# Shaping a minibinder for a DUF3806 domain-containing protein

Target, a DUF3806 domain-containing protein from Idiomarina: MEESDAQELMKNLSDDAVTFAKSEFGAVLDYSPQSIIRIEHLITELRENFQSDIAQEKVLYTLSNILGAYCGECFIRQHGGSWLIEDDGEKNMVYLQAGEFTFPFPGVVYLNLVDRDSLSINDYYREASVKLGAQ

Starting minibinder: MNTALLLKLQKFDSSEELVETLALLFKIFLGSEGVESFREKAKEFAKEHSNDEVIDFFVEEYDRKVQ

A model of the two together, with the target as the first chain:
């Protein structure tokens, strides 16, 4: 997949996150940095109340990319950057490049979905913003 | 729904795995109402269609219910 196709894919997946939040949870996602707390709440609901539904790896992968795409799109609007996709033969690894740093938002969401003790997506986003701003 | 392209990039080991994945996504995105009806329709559709066509079927069902 070419990088220009990656930008379009992730932008489109982020729009699916907006639809999902509204239709299932009545939550408004407005692409603001402040809205990332709502992604954190969605992850908690999925982990706590949809555990059997997200047990399948393909479901986890899909949700992590949809919600991670949203977080990255918020980040791009706030700080700039672009999506990179790396193919490891089994799955595409998607992360955001900004400045000298990479930020694997889908991977962080994946960890939040499976591990309640992982660094929350909201805290990760704040730390990523600080790291980029110190550059 | 824009998730179709992501689903088409994934390797599914069987049509049964695909149909179950789509049914779970249906439940998560749209709620429990209609999940079993969708699962049965998708399973029947998959007998005569490719995985990409089954994913397109899911997108049509999703779009109809959301719109």
């Amino acid at each position: 997949m070419e990088e220009s196709d990656a930008q379009e894919l992730m932008k489109n997946l982020s729009d699916d996150a907006v639809t999902f939040a509204k239709s299932e949870f009545g939550a408004v996602l407005d692409y603001s940095p402040q809205s990332i707390i709502r992604i954190e709440h969605l992850i908690t609901e999925l982990r706590e109340n949809f555990q059997s539904d997200i047990a399948q790896e393909k479901v986890l992968y899909t949700l992590s990319n949809i919600l991670g795409a949203y977080c990255g799109e918020c980040f791009i609007r706030q700080h700039g950057g672009s999506w990179l996709i790396e193919d490891d033969g089994e799955k595409n690894m998607v992360y955001l490049q900004a400045g000298e740093f990479t930020f694997p938002f889908p991977g962080v969401v994946y960890l939040n979905l499976v591990d309640r003790d992982s660094l929350s997506i909201n805290d990760y986003y704040r730390e990523a913003s600080v790291k980029l701003g110190a550059q | 729904m824009n998730t179709a392209l992501l689903l088409k990039l994934q390797k599914f080991d069987s049509s049964e795995e695909l149909v179950e994945t789509l049914a779970l996504l249906f439940k998560i995105f749209l709620g429990s109402e209609g999940v079993e009806s969708f699962r049965e329709k998708a399973k029947e559709f998959a007998k005569e269609h490719s995985n990409d066509e089954v994913i397109d079927f899911f997108v049509e069902e999703y779009d109809r219910k959301v719109q």

Every structure and outcome here is a computed prediction, with no experimental measurement behind it.

## Candidate 1

Problem: Should N to T at position 2 and E to D at position 20 go into affinity maturation?

Solution: They are optional; predicted binding seems unaffected, so the start remains the running best. The binder's T2 loses N2's side-chain hydrogen bonds to target N12 and D16, but its backbone still bonds to D16. Position 20, in helix 2, gives up only a glancing contact with target Q56.

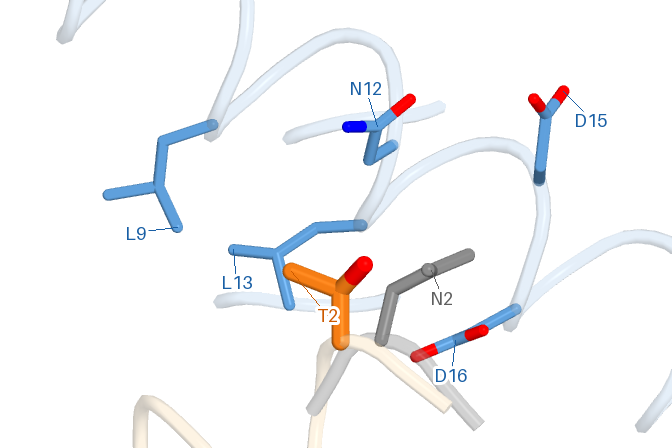
N to T at position 2 near target N12, L13 and D16, with the old side chain gray, the new one orange and target residues blue. Throughout, dashed lines are the polar contacts of just the one model drawn; the text goes by what most predictions agree on, which may be fewer bonds.

## Candidate 2

Problem: Would you expect L to P at position 24 to loosen the binder's hold?

Solution: Yes, the predicted hold loosens sharply. The binder's L24 rests against target D53, Q56 and V59, whereas the proline variant finds no reliable placement. Proline lacks a backbone NH and probably disrupts helix 2.

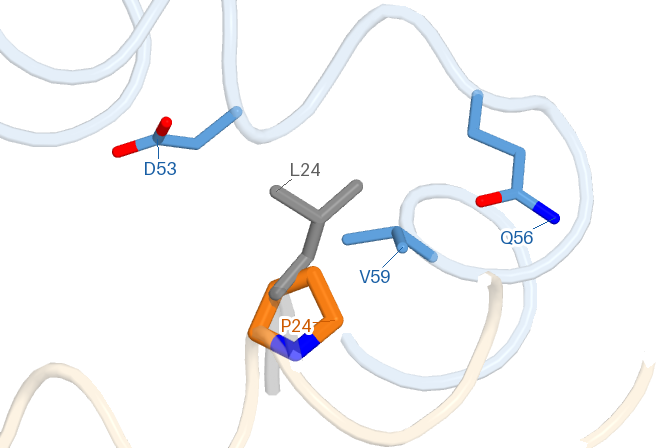
L to P at position 24, overlaid on the earlier pose beside target D53, Q56 and V59.

## Candidate 3

Problem: True or false: T to Q at position 21 strengthens binding.

Solution: False; modelled binding gets much weaker. The binder's T21, in helix 2, hydrogen-bonds to target Q56 and touches K58. With glutamine, no convincing complex emerges, perhaps because the longer side chain does not fit.

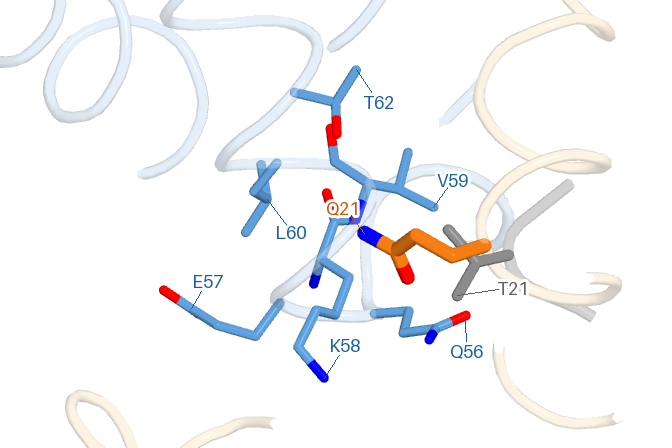
T to Q at position 21, overlaid on the earlier pose near target Q56, K58 and V59.

## Candidate 4

Problem: In which direction do M to F at position 1, E to I at position 17 and L to F at position 25 push binding?

Solution: Steeply downward in the prediction, leaving the pose uncertain. Isoleucine cannot form binder E17's salt bridge to target K58, and phenylalanine may crowd the spot where binder L25 meets target T62. Position 1 originally only grazes target D16. The three effects cannot be separated.

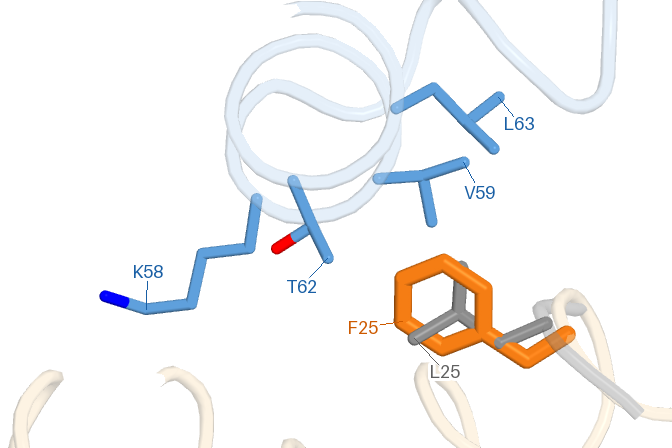
L to F at position 25, with target K58, V59, T62 and L63.

## Candidate 5

Problem: Should E to D at position 17 and I to L at position 28 be carried forward?

Solution: No; they seem to undermine predicted binding badly. Originally, binder E17 pairs with target K58, and binder I28 nestles among target F20, F50, D53 and L63. The variant docks differently, with D17 near target K91, N92 and M93, and L28 near target Y124 and A128. A shorter acid or altered branching may spoil the original fit.

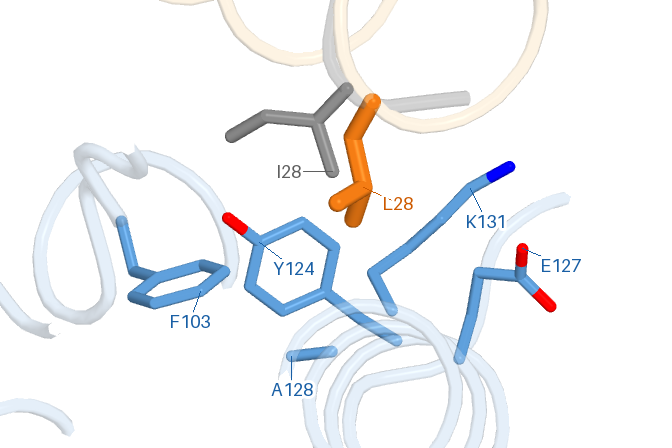
I to L at position 28, with the old binder overlaid on the new pose near target Y124, E127, A128 and K131.

## Candidate 6

Problem: Would you expect L to I at position 24 and F to L at position 29 to loosen the hold?

Solution: No, the computed hold is about the same, and neither is adopted here. Binder I24 keeps leucine's partners, while L29 retains target F20 but loses L63. Binder L25 now reaches target V59 and L63, and binder G31's backbone bonds to target E24, possibly compensating.

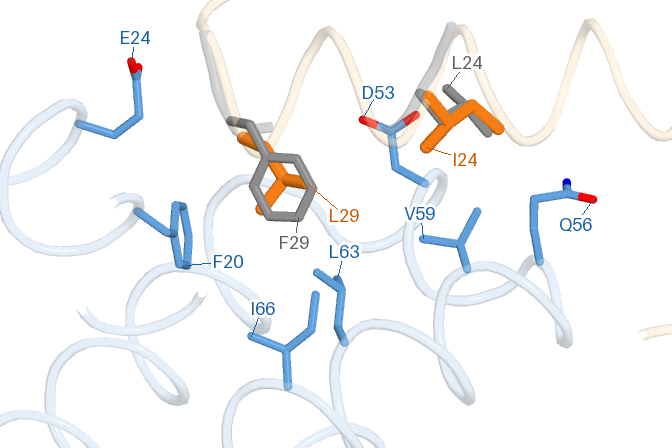
L to I at position 24 and F to L at position 29, near target F20, Q56, V59 and L63.

## Candidate 7

Problem: True or false: F to Y at position 12 strengthens binding.

Solution: True, predicted binding improves, and Y12 joins the running best. Either ring in this binder loop lies against target K58. The added hydroxyl shows no new bond to the target, so the contacts leave the gain unexplained.

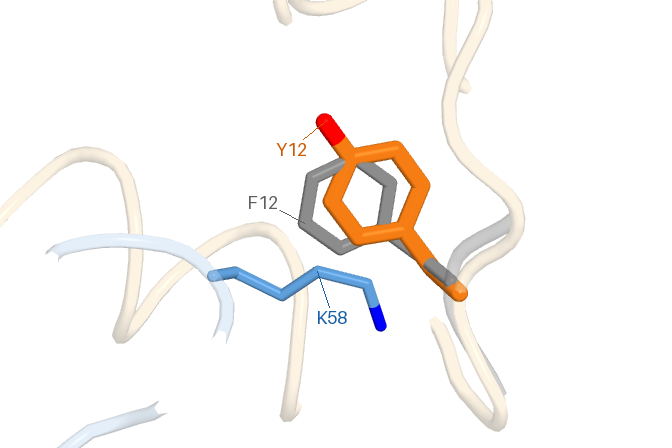
F to Y at position 12, beside target K58.

## Candidate 8

Problem: In which direction do L to R at position 5, L to M at position 9 and L to I at position 24 push binding?

Solution: Upward in the prediction, and all three enter the running best. In helix 1, binder R5 keeps the contact with target L9 and adds a salt bridge to D5. Binder M9 settles against target M1, which leucine only brushes, while binder I24 keeps the same neighbours. The salt bridge plausibly helps, though no replacement is tested alone.

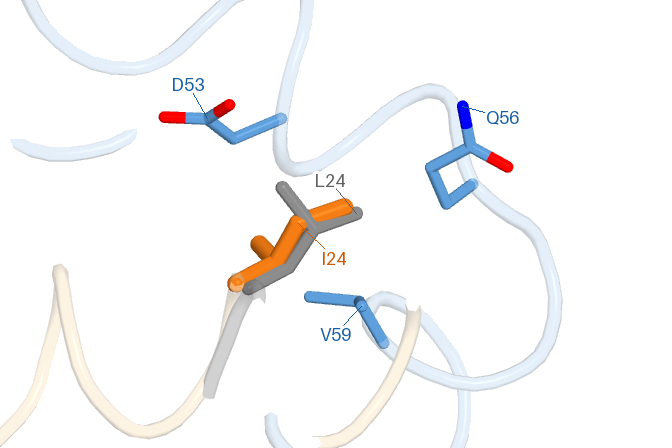
L to I at position 24, with target D53, Q56 and V59.

## Candidate 9

Problem: Should K to S at position 27 go into affinity maturation?

Solution: No; it seems to weaken predicted binding. The binder's K27 extends from helix 2 to form a salt bridge with target D53. Short, uncharged serine merely skims target F50, so losing the charge pair is the likely cost.

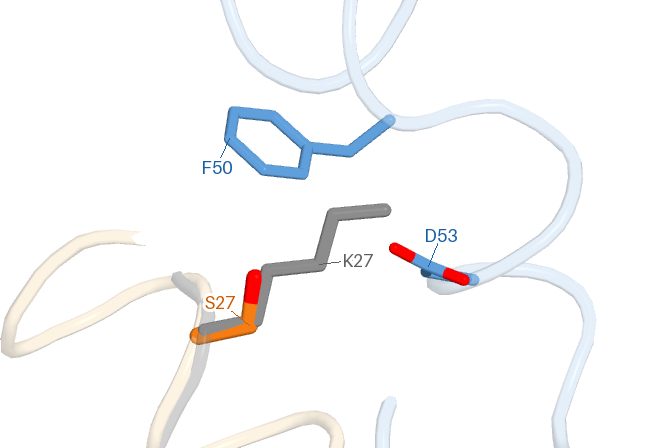
K to S at position 27, with target F50 and D53.

## Candidate 10

Problem: Would you expect Y to E at position 12, T to I at position 21 and I to S at position 24 to loosen the hold?

Solution: Yes, the modelled hold loosens greatly, with no dependable docking. In the running best, Y12 and T21 touch target K58, and binder I24 covers target D53, Q56 and V59. Losing both the ring and position 24's hydrophobic bulk may remove too much packing, but the blame cannot be divided.

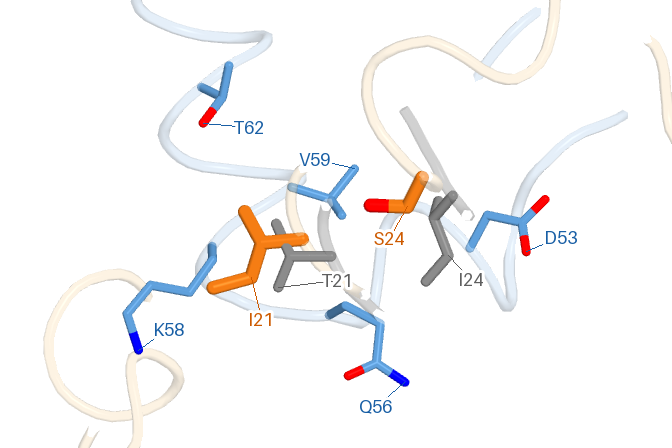
I to S at position 24 and T to I at position 21, overlaid on the earlier pose near target Q56, K58 and V59.

## Candidate 11

Problem: True or false: F to L at position 29 with L to G at position 30 strengthens binding.

Solution: True, computed binding improves, and both join the running best. At the end of helix 2, binder L29 keeps target F20 and L63 but releases I66. Position 30 still hardly meets target E24, while binder G31 gains a backbone hydrogen bond to it. That bond also appears in candidate 6 without an overall gain, so it may be only part of the explanation.

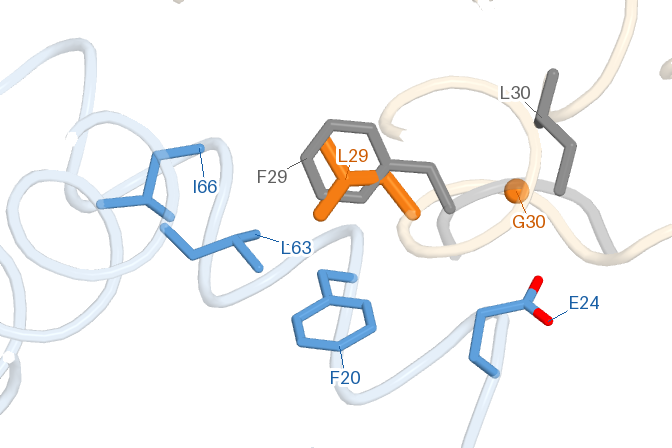
F to L at position 29 and L to G at position 30, near target F20, E24, L63 and I66.

## Candidate 12

Problem: In which direction do R to K at position 5, I to L at position 24 and L to F at position 29 push binding?

Solution: Downward, by prediction. Binder K5 stays positive yet loses the salt bridge to target D5, and position 24 keeps its partners. Binder F29 regains target I66, but the binder loses G31's bond to target E24 and L25's contact with target L63. Together, these losses probably outweigh the gain.

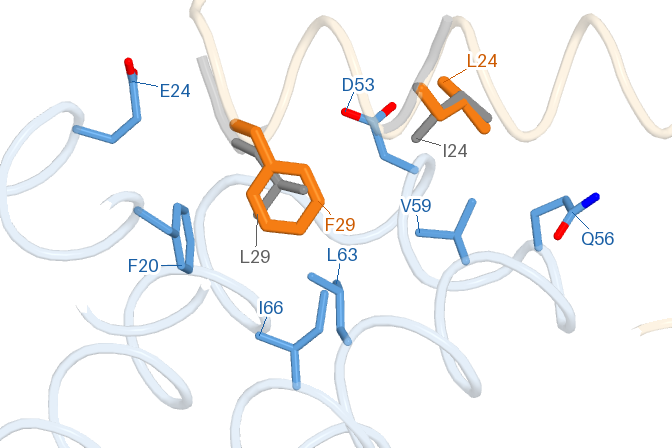
L to F at position 29 and I to L at position 24, near target F20, V59, L63 and I66.

## Candidate 13

Problem: Should Q to M at position 10 be carried forward?

Solution: It is optional; predicted binding seems unaffected, and Q10 stays. Methionine preserves this binder loop's packing against target K58 and Y61 but drops the hydrogen bond to T62, suggesting that bond is dispensable.

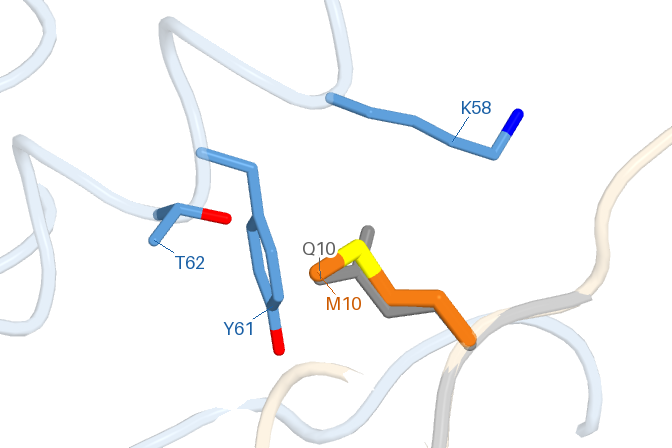
Q to M at position 10, with target K58, Y61 and T62.

## Candidate 14

Problem: Would you expect T to V at position 21 to loosen the hold?

Solution: No, the predicted hold is essentially unchanged, and T21 stays. Both side chains lean on target K58, and the running best already lacks threonine's bond to target Q56. Alongside the glutamine result, this suggests compact shape matters more than the hydroxyl.

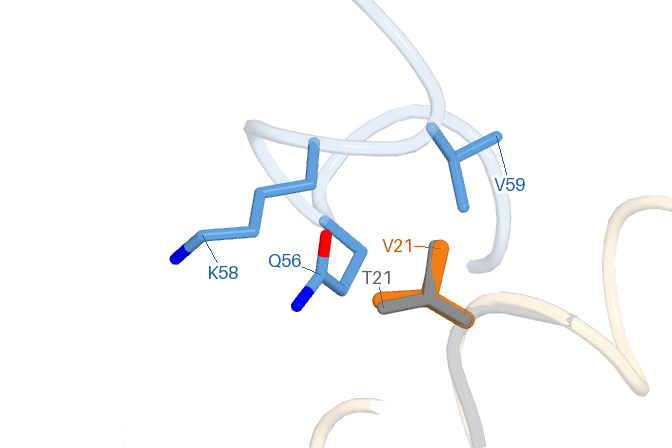
T to V at position 21, with target Q56, K58 and V59.

## Candidate 15

Problem: True or false: L to T at position 6 strengthens binding.

Solution: False; modelled binding is essentially unchanged, and L6 stays. Leucine sits against target L13, Y61, T62 and N65, whereas threonine makes only faint contacts. Neighbouring binder L7 picks up target T62, which may offset the loss.

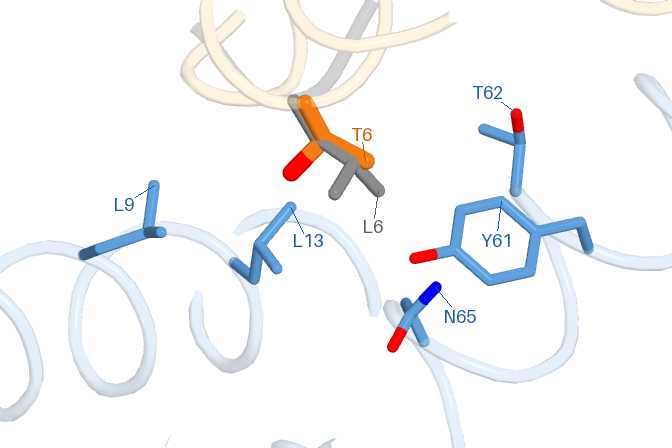
L to T at position 6, near target L13, Y61, T62 and N65.

## Candidate 16

Problem: In which direction do L to A at position 6 and I to F at position 24 push binding?

Solution: Far downward in the prediction, with no trustworthy bound arrangement. Alanine would shed packing around target L13 and Y61, and phenylalanine may be too bulky beside target D53, Q56 and V59. Tolerance of threonine at position 6 points toward the phenylalanine, without isolating it.

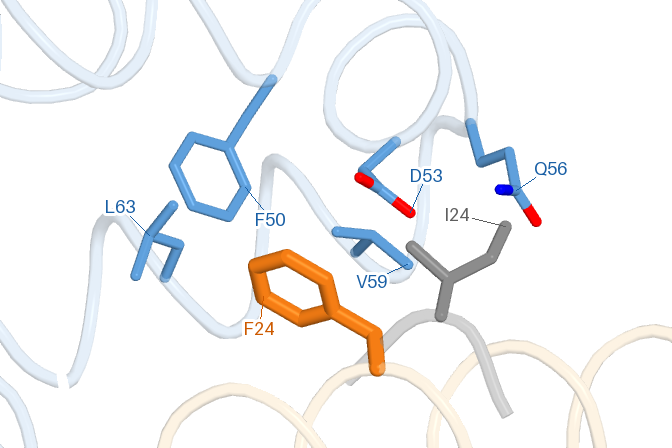
I to F at position 24, near target D53, Q56 and V59.

## What this target wants

The overall best is candidate 11, predicted to bind far better than the start: MNTARLLKMQKYDSSEELVETLAILFKILGGSEGVESFREKAKEFAKEHSNDEVIDFFVEEYDRKVQ

It carries the replacements that give R5, M9, Y12, I24, L29 and G30.

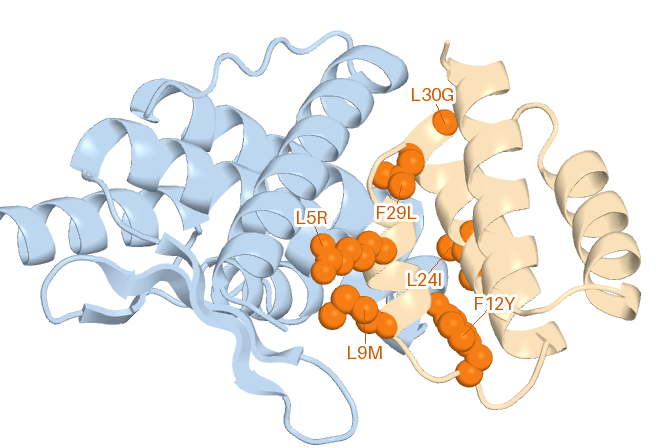
The final complex, with the target pale blue, the binder pale orange and side chains that differ from the start as orange spheres.

The predictions favor medium-sized hydrophobic side chains at binder positions 24, 25, 28 and 29, covering target F20, F50, V59 and L63. Around them, they favor complementary charges: binder R5, E17 and K27 pair with target D5, K58 and D53, respectively. Target K58 also draws packing from binder position 10, position 12 (preferably tyrosine) and a compact threonine or valine at position 21.

At one end of the interface, binder N2 and T3 hydrogen-bond to target D16, while binder L6 and M9 add hydrophobic contact. At the other, L29 and G30 are favored together, with G31's backbone reaching target E24.

The predictions argue against proline at position 24, glutamine at 21 and serine at 27. Less certainly, because these come only in combinations, they discourage serine or phenylalanine at 24, phenylalanine at 25, and even conservative replacements of binder E17 and I28.